The target is an NAD(P)-binding domain-containing protein from Betaproteobacteria. Its binding site combines a helical surface rich in nonpolar side chains with neighbouring strands and polar loops.

Target sequence: MSGCDLLLFGATRNTGLHIARLATKRGEKIAAMVRGGSDASALKKLDVKVLEGDAFEVDDCIQAIDQTCPRRVVSLMGGKNLEGRRVCGEGNINVIRALENSAPVERFVLVTSMGCGEQFAGLNGNVKKFLGEALLAKTEAEDYLRLSGLSWTIVRPGGLNNEPATGAFCLLDAPDRNRQGYVSREDVAAAVLKILDDADYLYRATTVQCDLPIRESVDA

Starting design, a helical minibinder of 63 residues: MKTPSELFSYFMESGDMEELYAVLSDEELQALAEYFYFDGPEPPPEIREAFERVVREWNERNA

Folding the sequences together gives this model.
């Protein structure tokens, strides 16, 4: 099989689908692994190669990588299965394990979230109540990735909206309270594609926030 | 005026959750939080519409 430029995990909707759209528009060959029963029609309309697989099964991740021979990989997986297992933790670790068992890729980008890792301790009680389990699972995947032999980048977007892309996003080491905590899904997709080939972000975690002028803060 | 994302964060970060709890369960709020913060799946329409009504009413009072 001839290789692809980018293999996506978590691309049937939202930010991942925006990445597929932007990369296709740039002329890249895209593949995506989708869970059985997922609606992949938007990806198929983009002529993205769709493979079915379960991220909770490391062998499915290995097969997806081996069948597509990707130059670069991005994972944006989130959510829980019916048994309460979080794909953003266990599934991402399986993707990392699969990449370690396959031909080297030029970059793996793991999309997690603001509030992961060292950022968790500063979160308020409501955020921890509703988001804490997922943030800890995402952090486990980040920790596993940091110990891997992969060429990696971690991307931590802020809160997400569906506003049109502005092109005005920031890539920051830590969250900036003087910026809006929201960023559009399209701008996150653009940020990921900028980072994907950018040597400045190798072995780094970066926060994505909106760079537009600050609206009134609700925290004041 | 606040967008749905902006108002959701306002409630979450301020702790003023009463208007949300009047119409949404913890599980429904979890689904919205995962959508707005983690790119989770879009919640069912009835949940989105219930929250959007909260947003409209809030914006009308605070216009």
């Amino acid at each position: 099989m001839s290789g692809c430029d980018l293999l996506l995990f978590g691309a049937t909707r939202n930010t991942g689908l925006h990445i597929a759209r932007l990369a296709t528009k740039r002329g890249e060959k895209i593949a995506a692994m989708v869970r059985g029963g997922s609606d992949a029609s938007a990806l198929k309309k983009l002529d993205v190669k769709v493979l079915e697989g379960d991220a909770f099964e490391v062998d499915d991740c290995i097969q997806a990588i081996d069948q597509t021979c990707p130059r670069r990989v991005v994972s944006l997986m989130g959510g829980k299965n019916l048994e309460g297992r979080r794909v953003c933790g266990e599934g991402n670790i399986n993707v990392i394990r699969a990449l370690e068992n396959s031909a080297p890729v030029e970059r793996f980008v793991l999309v997690t979230s603001m509030g992961c890792g060292e950022q968790f301790a500063g979160l308020n009680g409501n955020v921890k109540k509703f988001l804490g389990e997922a943030l800890l699972a995402k952090t486990e995947a980040e920790d596993y990735l940091r110990l891997s032999g992969l060429s990696w980048t971690i991307v931590r977007p802020g809160g997400l909206n569906n506003e049109p892309a502005t092109g005005a996003f920031c890539l920051l080491d830590a969250p900036d309270r003087n910026r809006q905590g929201y960023v559009s899904r399209e701008d996150v997709a653009a940020a990921v594609l900028k980072i994907l080939d950018d040597a400045d972000y190798l072995y780094r975690a970066t926060t994505v926030q909106c760079d537009l002028p600050i609206r009134e803060s609700v925290d004041a | 005026m606040k967008t749905p994302s902006e108002l959701f964060s306002y409630f979450m970060e301020s702790g003023d959750m009463e208007e949300l709890y009047a119409v949404l369960s913890d599980e429904e709020l979890q689904a919205l939080a995962e959508y707005f913060y983690f790119d989770g799946p879009e919640p069912p329409p009835e949940i989105r519409e219930a929250f959007e009504r909260v947003v409209r009413e809030w914006n009308e009072r605070n216009a």

Target F130 and L131 form the hydrophobic centre of the site, flanked by R86 and K129. Target G159, L160 and Y182 lie in strands, while N14, T15 and R185 make up a polar patch.

All structures and binding effects described here are computed, and experiments could tell a different story. Each candidate is made from, and compared with, the best design so far, called the template.

## Candidate 1: S5M/F38Y

S5M/F38Y weakens predicted binding, and the starting design remains the template. In the binder's first helix, M5 rests on target G159 and Y182, where serine made little contact. In the third helix, Y38 keeps the phenylalanine's packing against target S113, L131, A134, L135 and K138 and adds a hydrogen bond to the L131 backbone. These added contacts do not explain the decline, and either mutation could be responsible.

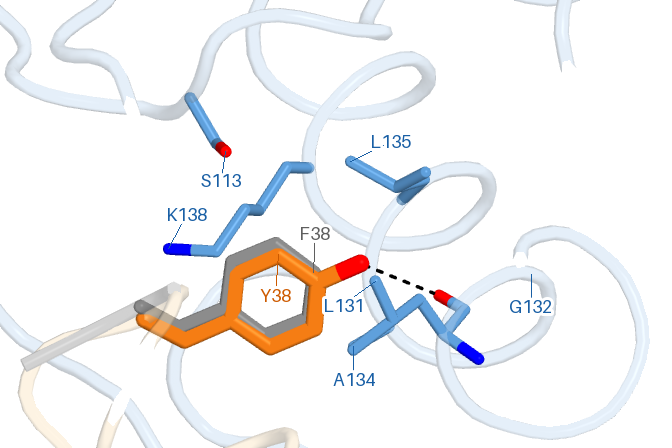
F38Y beside target S113, L131, A134, L135 and K138, with the old side chain gray, the new one orange and target residues blue. Here and below, any dashes link polar atoms that lie close in one sampled model; only those that persist from model to model count as bonds in the text.

## Candidate 2: Y37H/D39H

With Y37H/D39H, predicted binding is far weaker, so both mutations are dropped. In the template, binder Y37 lies against target L131 and G159. Binder D39, in the loop after the third helix, hydrogen-bonds to target T15 and forms a salt bridge with R185. Histidine lacks the negative charge for that pairing, a plausible cause, but the mutant cannot be placed reliably enough to read its contacts.

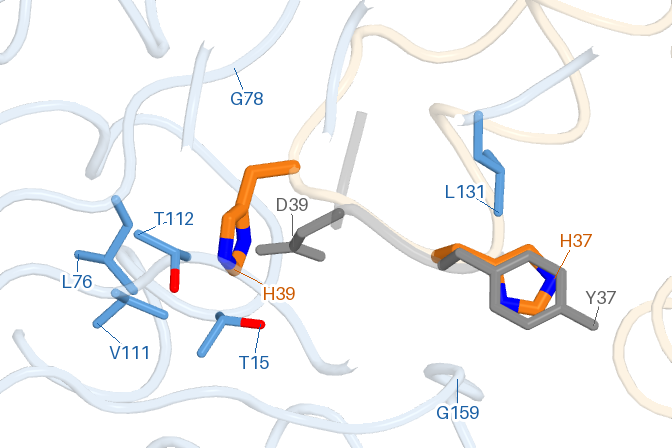
Y37H/D39H, with target residues including T15, L131 and G159.

## Candidate 3: M12L/L29I

Predicted binding is improved by M12L/L29I, which becomes the template. In the first helix, L12 retains methionine's backbone hydrogen bond to target N126 and its packing with N126, V127 and F130, and also reaches L131. In the third helix, I29 meets target F130 as leucine did. A closer hydrophobic fit is a reasonable inference, though the two contributions cannot be separated here.

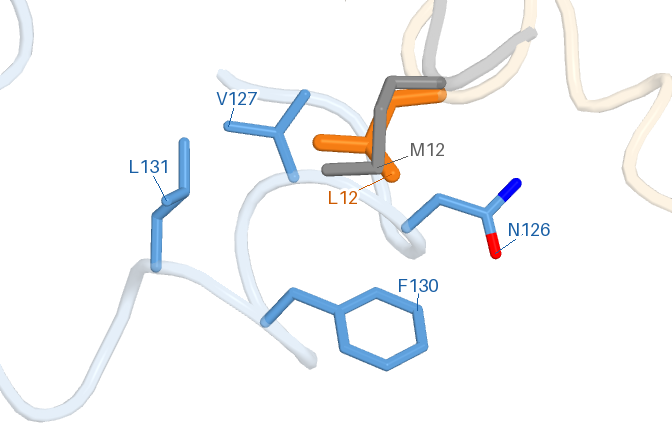
M12L with target N126, V127, F130 and L131.

## Candidate 4: D26Y

D26Y reduces predicted binding and is not kept. This third-helix aspartate forms a salt bridge with target K129. Tyrosine instead lies against K129 and F130 and hydrogen-bonds to the K129 backbone. Contacts also shift around target Y182, and binder L12 leaves target F130. The new interactions apparently do not repay the loss of the charge pair.

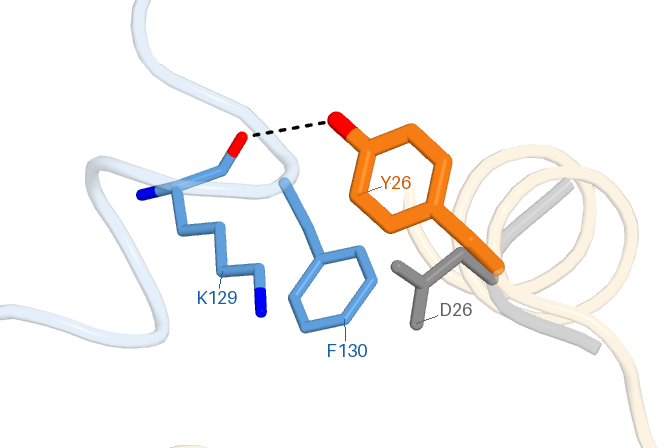
D26Y next to target K129 and F130.

## Candidate 5: Y35F

Y35F leaves predicted binding essentially unchanged, and the template stands. Removing the hydroxyl from this third-helix residue costs a hydrogen bond to target N162, while the packing and backbone hydrogen bond with target R185 persist. The hydroxyl seems to add little, perhaps because water can replace it.

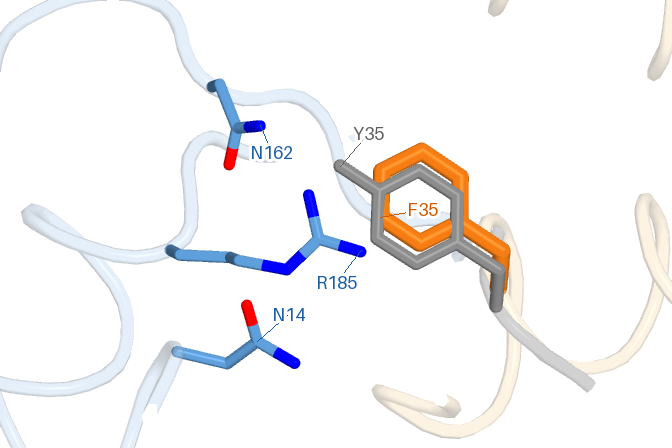
Y35F near target N14, N162 and R185.

## Candidate 6: L12M/E13F

After L12M/E13F, predicted binding is about the same, so neither mutation is adopted. M12 covers target V127 and F130 but gives up leucine's contacts with N126 and L131, and its backbone bonds to target N124 instead. Next to it, F13 keeps glutamate's backbone bond to target N124 and adds packing with V127. The two effects may be small or may cancel.

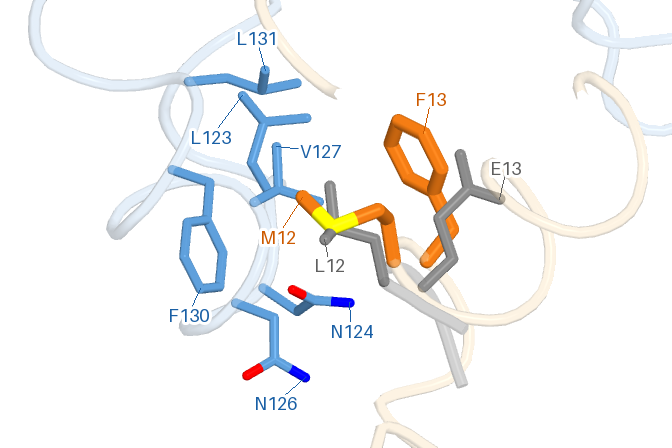
L12M/E13F with target N124, N126, V127, F130 and L131.

## Candidate 7: I29G

Predicted binding is weaker with I29G, and isoleucine stays. Without a side chain, binder position 29 hardly reaches target F130, and binder D26 also loses contact with that ring. A new backbone bond from binder L12 to target N124 does not make up the difference. Lost hydrophobic burial is the likely cost, and glycine may also loosen the third helix.

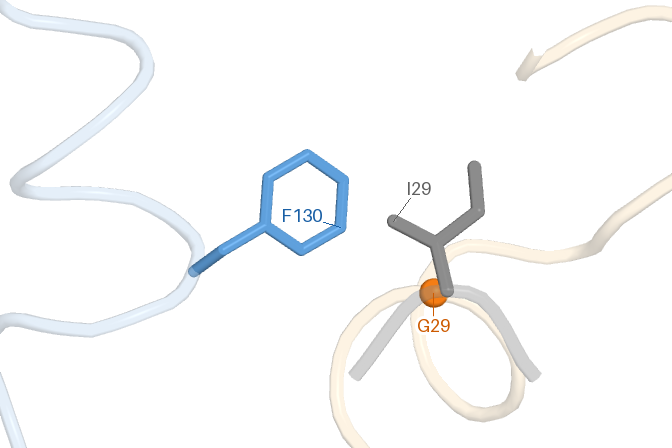
I29G opposite target F130.

## Candidate 8: E34Q

E34Q is set aside because it reduces predicted binding. The third-helix glutamate forms a salt bridge with target R86, whereas glutamine only grazes R86, F130 and A134. Since the side chains are nearly the same size, the comparison points to charge as the useful property.

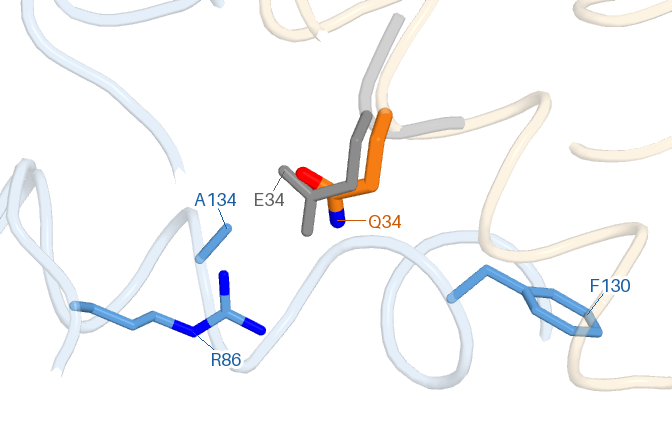
E34Q with target R86, F130 and A134.

## Candidate 9: F38V

F38V gives stronger predicted binding and joins L12 and I29 in the template. Valine keeps contact with target L131 and K138 but no longer reaches S113, A134 or L135. The backbone of binder Y37 gains a hydrogen bond to target S113, while binder Q30 loses its bond to the target F130 backbone. A smaller side chain may let the end of the third helix settle more comfortably, even though it touches less of the target.

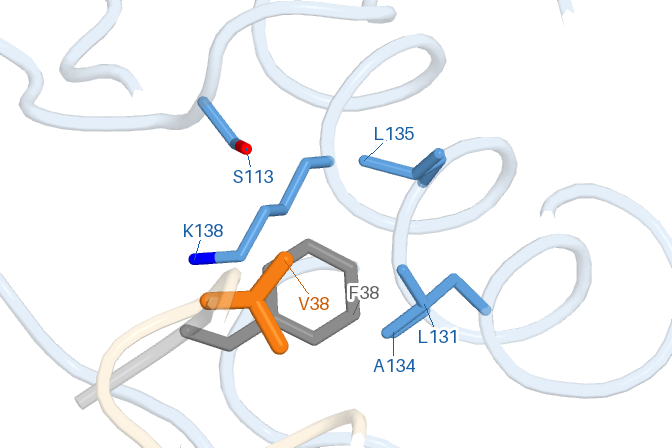
F38V among target S113, L131, A134, L135 and K138.

## Candidate 10: Q30M

Predicted binding is little changed by Q30M, so glutamine is retained. In this template the third-helix glutamine rests on target F130 without a hydrogen bond, and methionine does the same. Both are long, flexible side chains, which may make them interchangeable in that role.

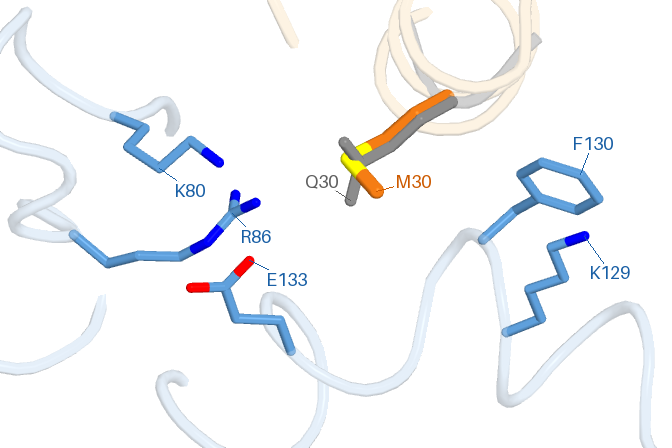
Q30M near target K80, R86, K129, F130 and E133.

## Candidate 11: L12M/I29L

L12M/I29L restores two starting residues and weakens predicted binding, leaving the template as it is. M12 keeps leucine's contacts with target N126 and V127 and adds F130, which L29 touches just as isoleucine does. The contacts offer no explanation, but the result agrees with candidate 3: the L12/I29 pair is preferred with either phenylalanine or valine at position 38.

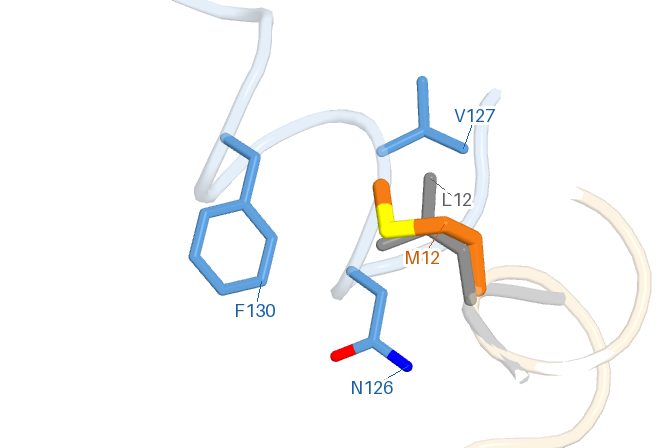
L12M beside target N126, V127 and F130.

## Candidate 12: A33W/Y37M

A33W/Y37M sharply reduces predicted binding and is discarded. In the third helix, the small A33 sits against target L131, whereas tryptophan extends to N126 and F130 as well. M37 keeps tyrosine's contacts and adds target Y182. Despite some polar gains elsewhere, binder V38 leaves target L131, and binder D39 loses hydrogen bonds to target N14 and the T15 backbone. The bulky tryptophan may displace the helix end and loop, although losing the tyrosine ring could also matter.

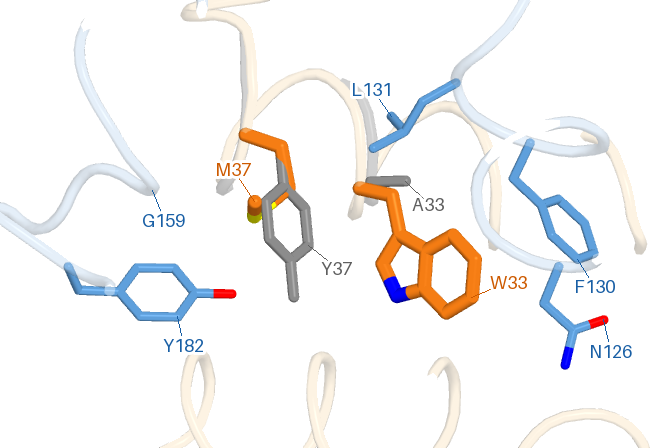
A33W/Y37M with target N126, F130, L131, G159 and Y182.

## Candidate 13: S9F/L12M

With S9F/L12M, predicted binding is improved, and this candidate becomes the template. In the first helix, F9 trades serine's hydrogen bond to target Y182 for packing against Y182 and G159, while binder Y37 withdraws from G159. M12 adds contact with target F130. Binder E6 regains a salt bridge to target R215, binder Q30 again bonds to the target F130 backbone, and binder W58 meets target V218.

An aromatic ring suits the flat surface offered by tyrosine and glycine. Because L12M appears in candidates 6 and 11 without a gain, F9 is the likelier contributor, though it is not tested alone.

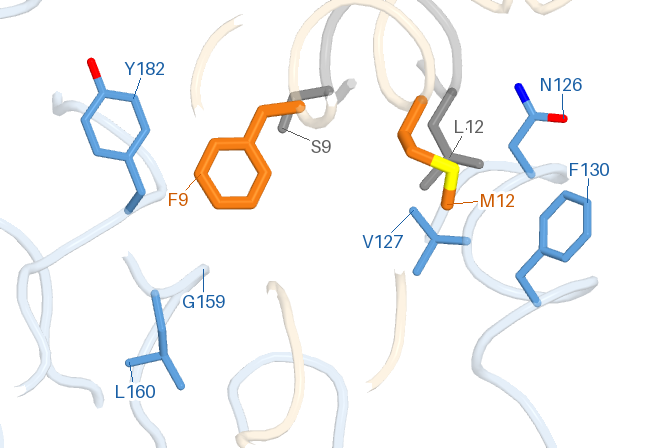
S9F/L12M with target N126, V127, F130, G159, L160 and Y182.

## Candidate 14: E18S

E18S has no clear effect on predicted binding and is not carried forward. Neither residue at this second-helix position makes lasting contact with the target. Elsewhere, binder E13 gains a hydrogen bond to target N124, and binder W58 parts from target V218.

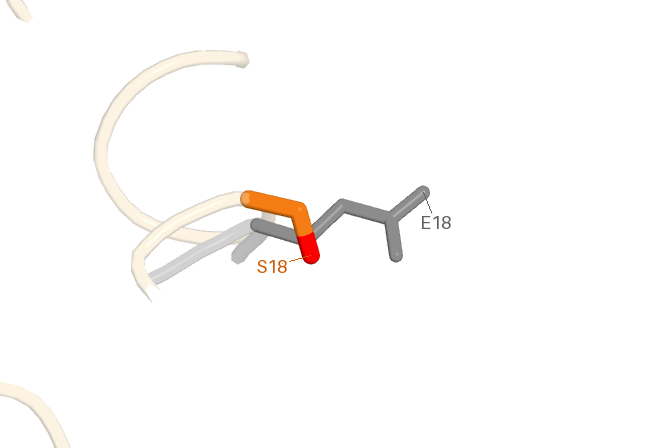
E18S, with no target residue close enough to be drawn.

## Candidate 15: E13Y/Q30L

Predicted binding is much weaker for E13Y/Q30L, so the template holds. Binder position 13 only brushes target N124 before and after. L30 still rests on target F130 but cannot hydrogen-bond to its backbone as glutamine does. The first helix gains contacts, while binder D39 loses its bond to the target T15 backbone and binder W58 leaves target V218. Candidate 9 tolerates loss of the Q30 bond, so that loss alone is an incomplete explanation. Leucine's branched shape or the disturbed loop may contribute.

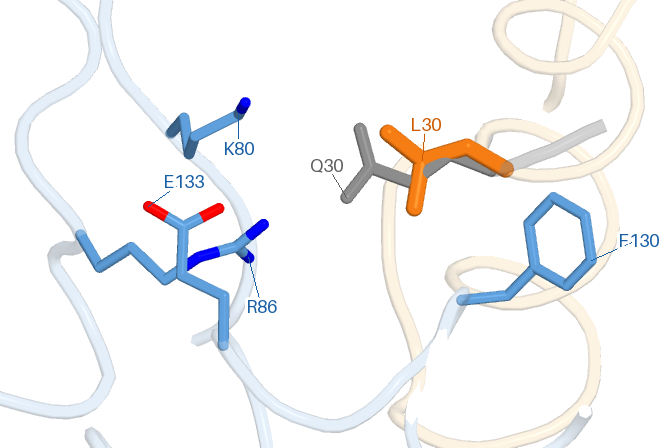
Q30L near target K80, R86, F130 and E133.

## Candidate 16: E13N

With E13N, predicted binding is effectively unchanged, and glutamate remains. Both side chains lie at the fringe of the interface near target N124, where charge seems to matter little. Binder W58 again loses target V218, which suggests that this contact is dispensable.

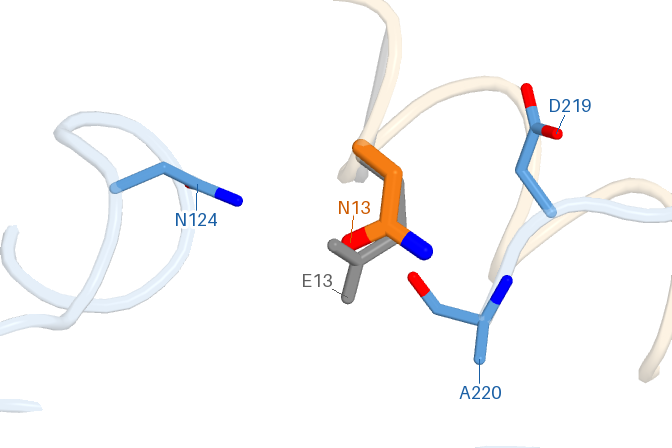
E13N with target N124, D219 and A220.

## What the target wants from a binder

The best design is candidate 13, whose predicted binding is far stronger than that of the starting design and whose interface is modelled with confidence. It carries S9F/L29I/F38V, position 12 having returned to methionine.

Final sequence: MKTPSELFFYFMESGDMEELYAVLSDEEIQALAEYFYVDGPEPPPEIREAFERVVREWNERNA

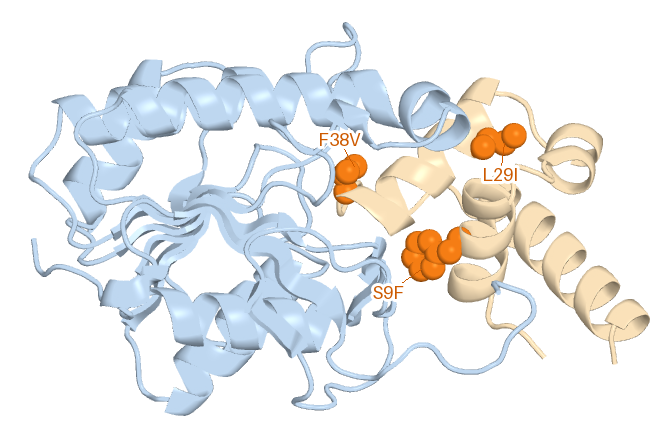
The final complex, with the target pale blue, the binder pale orange and the side chains of S9F/L29I/F38V as orange spheres.

The predictions favor well-fitted nonpolar side chains around target F130 and L131: methionine or leucine at binder position 12, isoleucine at 29 and a compact valine at 38. The best design also keeps a small alanine at 33 and tyrosine at 37, and places phenylalanine at 9 against target G159 and Y182. Apart from V38 and the need for a side chain at 29, these preferences rest on paired mutations.

Around this centre, the predictions favor acidic residues facing the target's basic ones: binder D26 for K129, E34 for R86 and, on less direct evidence, D39 for R185 and the neighbouring T15. Binder positions 13 and 18 accept small polar replacements, and the Y35 hydroxyl appears optional.

The predictions argue against removing those negative charges or placing glycine at 29, and against the combinations S5M/F38Y and especially Y37H/D39H, A33W/Y37M and E13Y/Q30L. At this site, matching size and charge appears to count for more than touching additional target residues.